Designing a minibinder against a Paenibacillus NUDIX hydrolase

The target was a NUDIX hydrolase from Paenibacillus, possibly a single domain of the protein. Its site was an arginine-rich surface of helices and loops that included a tryptophan. All structures and binding effects here were predicted by computation, and none was measured.

Target sequence: MRKTDGLQVTTEGNAAGSGIRESGGSEKEREPFAEQPDSREGYVGVDGCPGGWVAVRLESGGGWQGAVYSSLAALWEACRGCSLLLIDMPIGLPSGTERRSCDGEARRLLRPWRASSIFAAPVRGVLDVGSYAEANARHKELGGRGLSRQSWALVPKIRELDALLQQEPAACGTIFEAHPELVFAGLAGSPMRGGKKTAEGYAERMAVLQQRLPEAVQVVEELMARYPRRVLARDDIVDALALAAAASAAGSRAGLQQVPETDLRDEAGLPMAIVYYAAHREQQP

Starting binder: MRLSPEGRRFRRAAKRAFREGLAEDEDGAMEEEDVEDPEEQFEAYLKDLQRRGKSLDSPTLADDFIAHAGSDEISDAMKRKLREALRSV

Structure prediction before any mutation:
């Protein structure tokens, strides 16, 4: 019987692609993606969800796979060797009162519609505390302001990502912080107008994705059919798919834009930058 | 496009509401730019409704905006203050 970090869903989207994987038993546990020896290519988008983390992988030859993982470590084991993995979670954290300039620059690119979707990353010093009250007090002490409950809710996932990147050098060259709304703005040439949980906002985002991915509706529908809503929401899938689409469009790290353009790093040596793909043209400074 | 006189009244009420929400932030987490972004977004939202010929005098205006902006992206204090303020415009 197989139990993994979440439910496994594998869907083949091309004539030569990998098959659907579902297994049981201790030695019959399947990786959430299809088992393909030496499959080192692929473009992955990752978002947080109630069940943990949703990953969508687009294959370079066509096709896709998607699954929920209960831990980021398990997700990384399944995605190891992919070309790019974009993740909607802060990488690189301030230690004091400074703010990450990538957050402010992302907000500027999203005005007027989506700027409020960017939140300031928490300071590193709150990653090891066990309660909101302690984290808020420490954030005031170290960062000069409190920590919202919304940001506190993200801290467990931020901790997973921070630990992974410090423990896995290969991940540092593969995993990059992206924000779904900035990714949509880059793909579309302007920020999304509607809120992502509204019918209008969903249609707007899907129209952008369908221009690049004829299978976008299929991806959303199949993953929604596979997981209960208490594990995976529709907008989590749309966000992960957008990140995967941007990774695929870029083809490599060199194809991604980033804010800020300068190489700013936190005290642990991790980059403080947000990436996206600018579909309409390259911008040269 | 300029906001109508009615639109300007809604804009002013919302600006006040967002500032009051900042002042009532119990977590102490919000900063000035956390108010400026929703203010700008709300004004853009009103202009868009005007452009489309939609009425600004709607009993659901605050809730429609909150859904548009993303409920998780606006503090609970700001949402509460906005709902109160727009009912009285």

The binder had 89 residues, and every residue cited with a higher number belongs to the target. At the start, the binder's loop around positions 27 to 31 met target residues from Tyr132 to Ser148, as well as Arg99. Its second helix ran past Arg107, Arg111, Pro112 and Trp113, and its third lay beside Trp113, Arg114 and Arg193. Each step changed the working design, meaning the best so far, and only improvements were carried forward.

Against the starting design, Asp37Ile + Ala67Lys + Asp72Glu was predicted to give a better binder, and it became the working design. Asp37 had rested on Ala115, and the branched, nonpolar isoleucine covered Ser116 too. Lys67 reached Thr198, which alanine had only grazed, while Glu72 kept the backbone hydrogen bond to Gln150. Fuller packing may have helped, though no change could be credited alone.

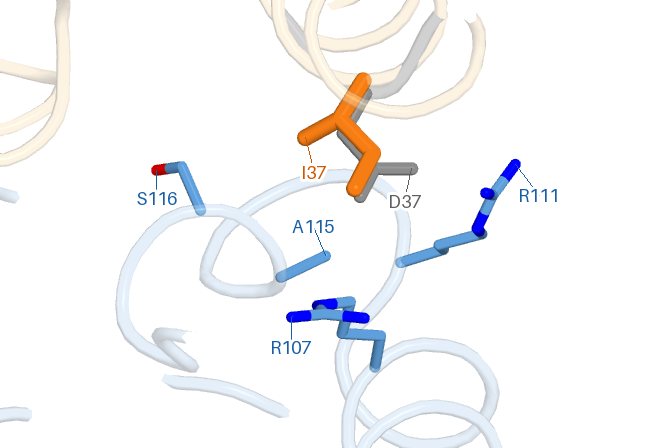
Asp37Ile near Arg107, Ala115 and Ser116, with the old side chain gray, the new one orange and target residues blue. Only one of the repeated predictions is pictured each time, with dashes for its possible hydrogen bonds; the text counts only contacts that most of the models share.

Glu31Tyr + Glu40Val made predicted binding no different. Tyr31 lay against Arg99 and Arg145 in place of glutamate's salt bridges, and Val40 still touched Arg111 and Pro112 without the charge. The binder's Glu33 and Asp34 paired with Arg99, and Glu36 with Arg111, perhaps compensating.

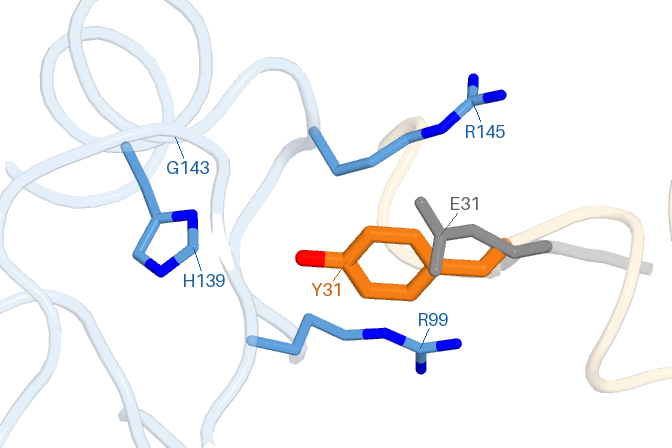
Glu31Tyr beside Arg99 and Arg145.

Next came Ile37Leu + Ala44Lys + Glu73Arg. The verdict was a large predicted loss. Leu37 lost isoleucine's hold on Ala115 and Ser116, and Arg73 gave up glutamate's hydrogen bonds to Ser116 and Ser117. Lys44 bonded to the Pro112 backbone, but the binder shifted and Gly28 parted from Gly146.

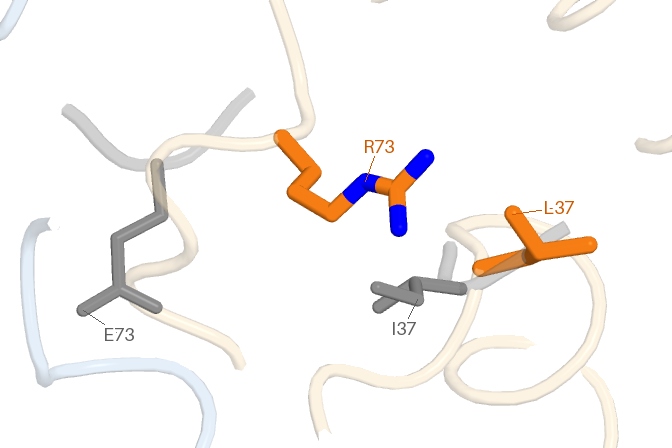
Glu73Arg and Ile37Leu, with the old binder laid onto the new pose and no target residue near enough to draw.

Gln41Met + His68Thr + Ala69Trp likely made the binder looser. Met41 lay on Pro112 and Trp113 but lacked glutamine's hydrogen bond to the Trp113 backbone. Thr68 lost histidine's links to Arg193 and Gly195. Trp69 added bonds to Arg114 and Ser116, apparently not enough.

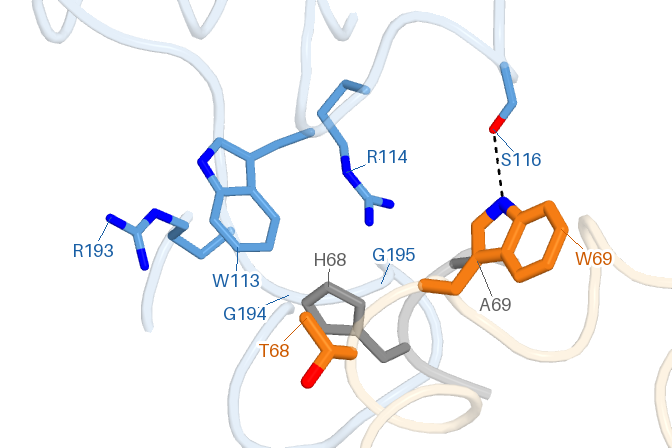
His68Thr and Ala69Trp near Trp113, Arg114, Ser116 and Arg193.

The Glu31Arg + Glu40Ala variant was built from the working design and was modelled as the weaker binder. Arg31 found backbone partners in Thr97 and Gly143 but put a positive charge beside Arg99, where there had been a salt bridge. Ala40 was too short to keep contact with Arg111 or Pro112.

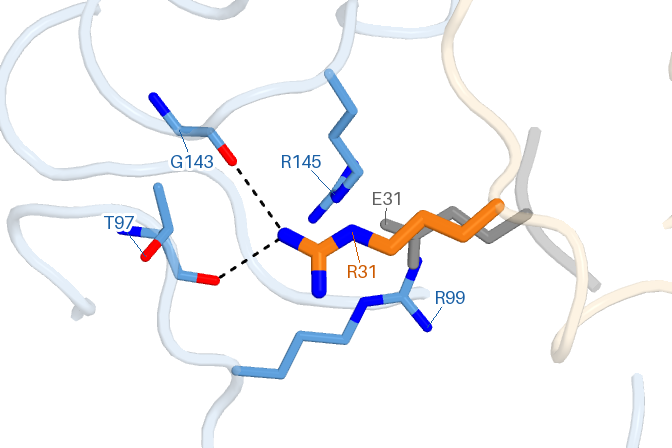
Glu31Arg among Thr97, Arg99, Gly143 and Arg145.

With Met30Tyr + Pro38Leu, predicted binding came out stronger, and both changes were kept. Neither old residue had touched the target consistently. Tyr30 settled on Ser148, while Leu38 only brushed Ser116. Nearby, Asp34 regained a salt bridge to Arg107 and Gln41 a hydrogen bond to Ser116, so the benefit may have been partly indirect.

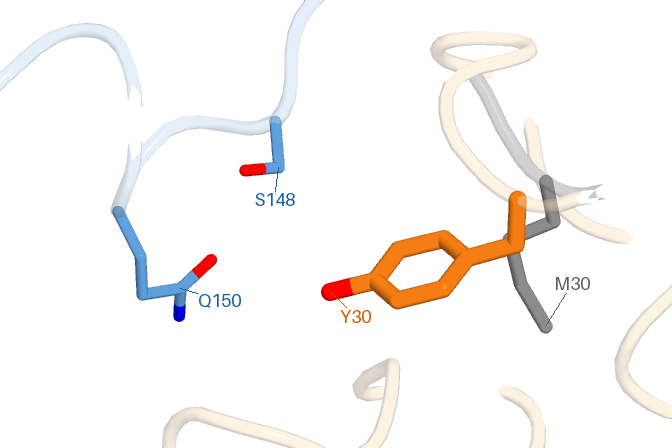
Met30Tyr near Ser148 and Gln150.

Against the working design, Tyr30Asn + His68Val + Glu73Ala was predicted to give a better binder, and it was carried forward. Asn30 left Ser148, and Ala73 touched Ser116 without glutamate's hydrogen bonds. Val68 let go of Arg193 but kept the Trp113 contact and the backbone bond to Arg114. The binder's Tyr45 now met Trp113, but otherwise the contacts did little to explain the gain.

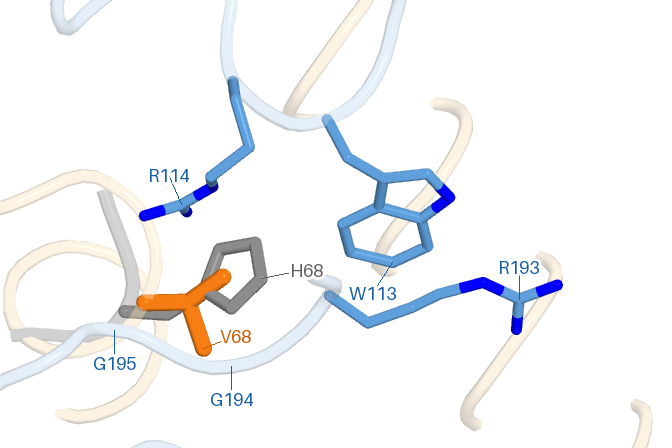
His68Val beside Trp113, Arg114 and Arg193.

Asp27Phe + Glu33Asp + Asp48Arg made computed binding weaker. Phe27 moved onto Tyr132, losing the backbone bond to Asn136, while Asp33 preserved the salt bridge to Arg107. Arg48 stayed on Trp113, but reversing the charge broke the pairing with Arg193, a plausible cost.

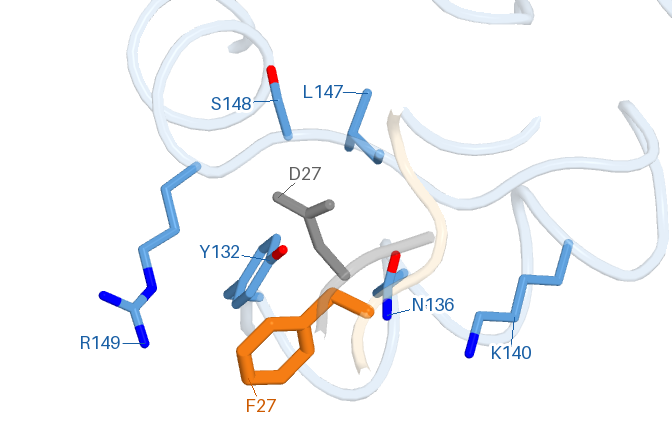
Asp27Phe near Tyr132, Asn136 and Ser148.

Glu26Ala + Tyr45Ile + Ala69Asp was assessed next, and the verdict was a large predicted loss. Glu26 had only skimmed Lys140, Ile45 still met Trp113, and Asp69 stayed as marginal as alanine. Val68 came off Trp113, but the contacts did not account for so large a drop.

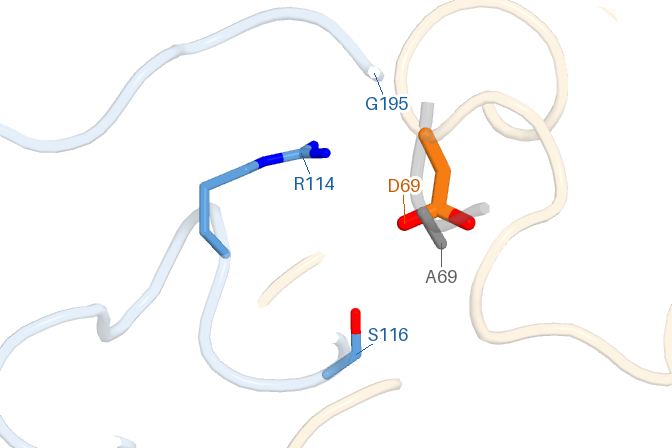
Ala69Asp near Arg114, Ser116 and Gly195.

Val68His + Lys81Glu likely left the binder neither tighter nor looser. Histidine added a hydrogen bond to Arg114, while Gln41 and Tyr45 stopped packing against Trp113. Position 81 stayed clear of the target. This suggested that valine alone had not driven the earlier gain.

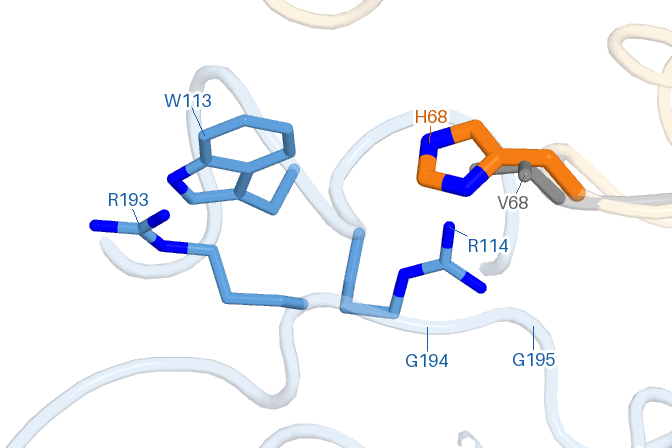
Val68His beside Trp113 and Arg114.

The Ala29Tyr + Gln41Trp + Lys67Leu variant was modelled as a far weaker binder than the working design. Tyr29 lost alanine's seat on Leu147 and Ser148. Trp41 spread over Pro112, Trp113, Arg114 and Ser116, and Leu67 met Thr198. However, Ala44 and Val68 left Trp113, as though the added bulk had displaced them.

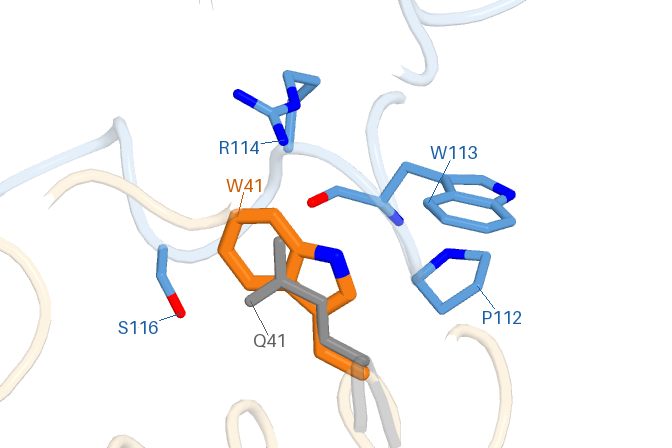
Gln41Trp against Pro112, Trp113, Arg114 and Ser116.

With Gly28Ala + Ala44Arg, predicted binding came out far weaker. Ala28 kept the backbone bond to Gly146, and Arg44 still touched Pro112 and Trp113. Yet Gln41 and Tyr45 lost their packing on Trp113, and Glu40 its packing on Arg111. As with lysine, a long, positive side chain at 44 may have fitted poorly, though the loss of a flexible glycine could also have mattered.

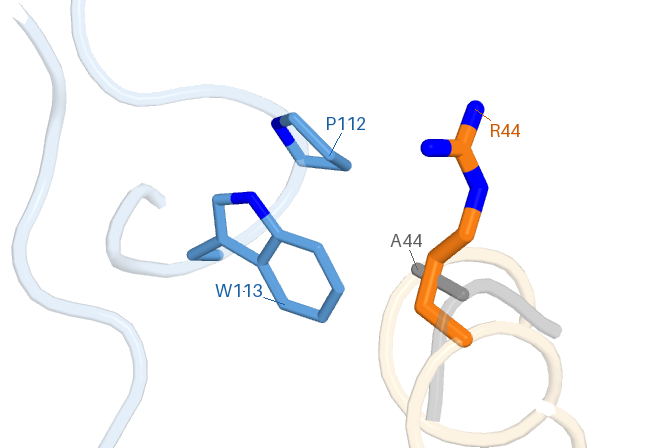
Ala44Arg beside Pro112 and Trp113.

Against the working design, Ala29Glu + Gln41Leu + Ala69Phe was predicted to leave a much poorer binder. Glu29 exchanged the Leu147 contact for a salt bridge to Arg149, and Leu41 could not make glutamine's hydrogen bonds. Phe69 reached Trp113, but Tyr45 and Val68 left it, and Val68 also lost its bond to Arg114.

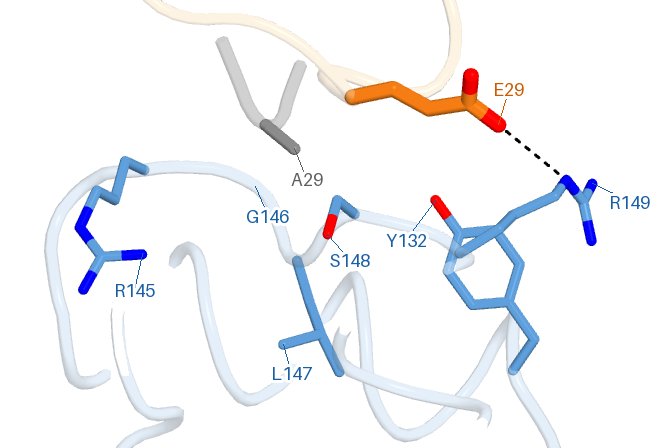
Ala29Glu near Leu147, Ser148 and Arg149.

Glu31Leu + Glu40Ile + Gln41Arg made predicted binding far weaker. The variant could not be placed reliably on the target, so its contacts were unknown. It lacked the glutamates that had paired with Arg99, Arg145 and Arg111, and it added positive charge, which probably suited this basic surface badly.

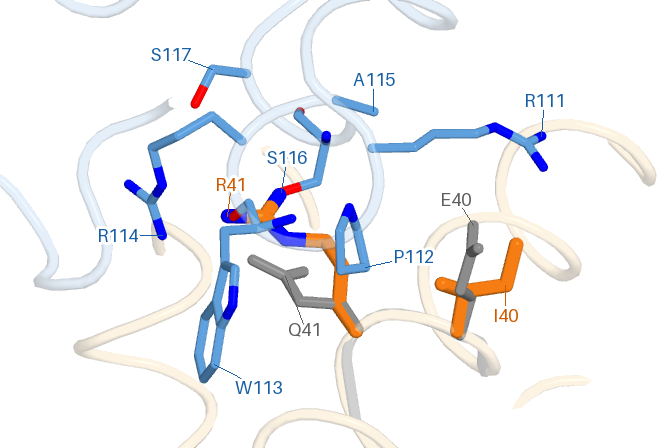
Gln41Arg and Glu40Ile laid onto the earlier design's pose, near Arg111, Pro112, Trp113 and Ser116.

For Ile37Tyr + Leu38Arg, the verdict was a predicted loss. The larger Tyr37 kept Arg107 and Ala115 but traded Ser116 for Arg111. Arg38 hydrogen-bonded to Ser116, which leucine had hardly reached. Meanwhile Gln41 lost its own bond to that serine, and Glu33 its salt bridge to Arg107.

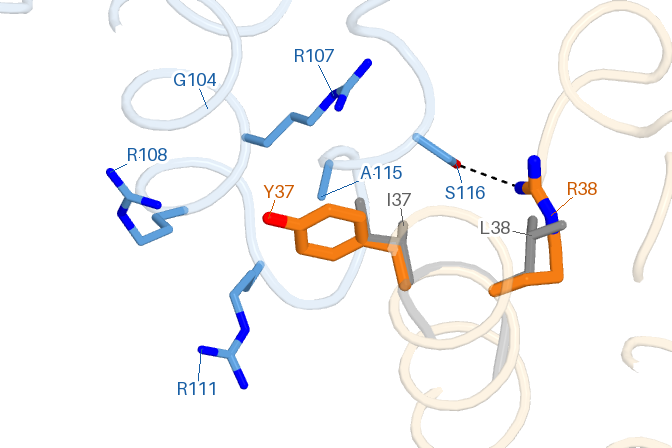
Ile37Tyr and Leu38Arg near Arg107, Arg111, Ala115 and Ser116.

Ala29Asp + Ile37Asp + Ala69Phe likely made the binder much looser. Asp37 formed salt bridges with Arg107 and Arg111 but left Ser116. Asp29 slid from Leu147 toward Arg149 and Gln150, and Phe69 made only glancing contact. Gly28 and Gln41 lost their bonds to the target backbone, which the new charge pairs seemingly could not replace.

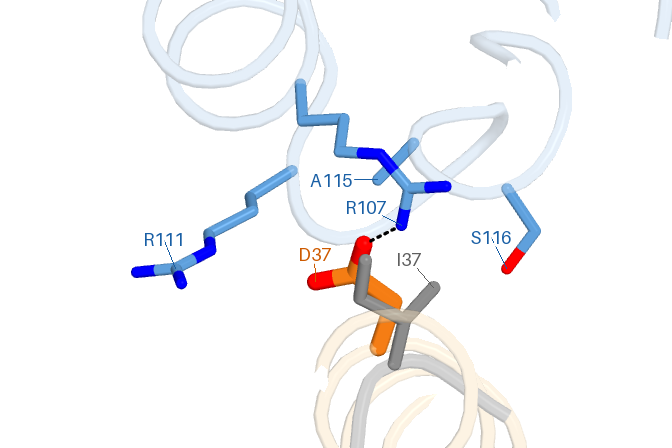
Ile37Asp near Arg107, Arg111, Ala115 and Ser116.

The Glu31Arg + Asp48Gln variant was predicted to bind more weakly than the working design. Arg31 faced like charges on Arg99 and Arg145, where glutamate had been attracted. Gln48 kept the Trp113 contact but, being neutral, lost the salt bridge to Arg193.

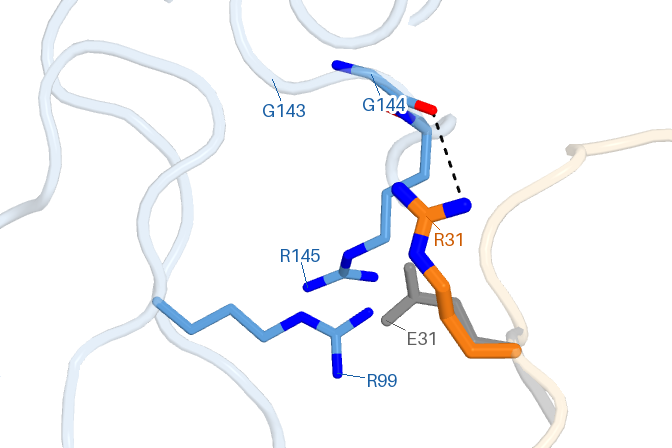
Glu31Arg beside Arg99 and Arg145.

The best design overall came from the seventh step. It had a confidently modelled interface and was predicted to bind far better than the start, from which it differed by Met30Asn + Asp37Ile + Pro38Leu + Ala67Lys + His68Val + Asp72Glu + Glu73Ala.

Final binder: MRLSPEGRRFRRAAKRAFREGLAEDEDGANEEEDVEILEEQFEAYLKDLQRRGKSLDSPTLADDFIKVAGSEAISDAMKRKLREALRSV

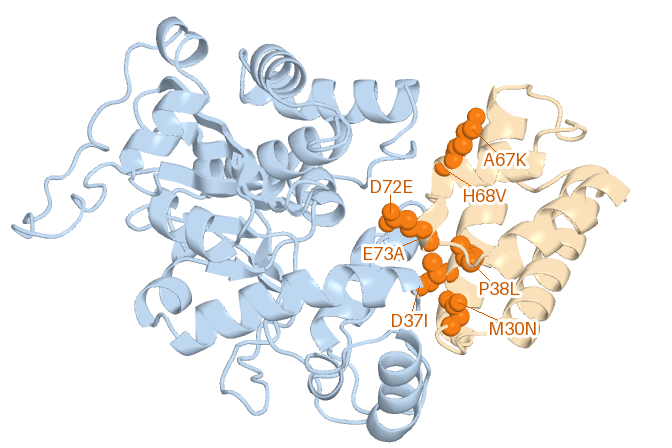
The final complex, with the target pale blue, the binder pale orange and side chains that differ from the start as orange spheres.

Because changes came in groups, preferences at single positions remained inferences. The predictions favored a binder that surrounded the target's Trp113, using Gln41 for its hydrogen bonds, a small alanine at 44, Tyr45, Asp48, and valine or histidine at 68. They favored isoleucine at 37, against Ala115 and Ser116, and a compact Gly28 and Ala29 along Gly146 to Ser148.

Around that core, the predictions favored acids facing the arginines: Glu31 for Arg99 and Arg145, Glu33 and Asp34 for Arg107, Glu40 for Arg111, and Asp48 for Arg193. Tyrosine at 31 with valine at 40 was tolerated. They argued against positive charge at 31, 44 or 48, against replacing Gln41, and against anything larger than alanine at 29 or 69, even where it offered a new contact.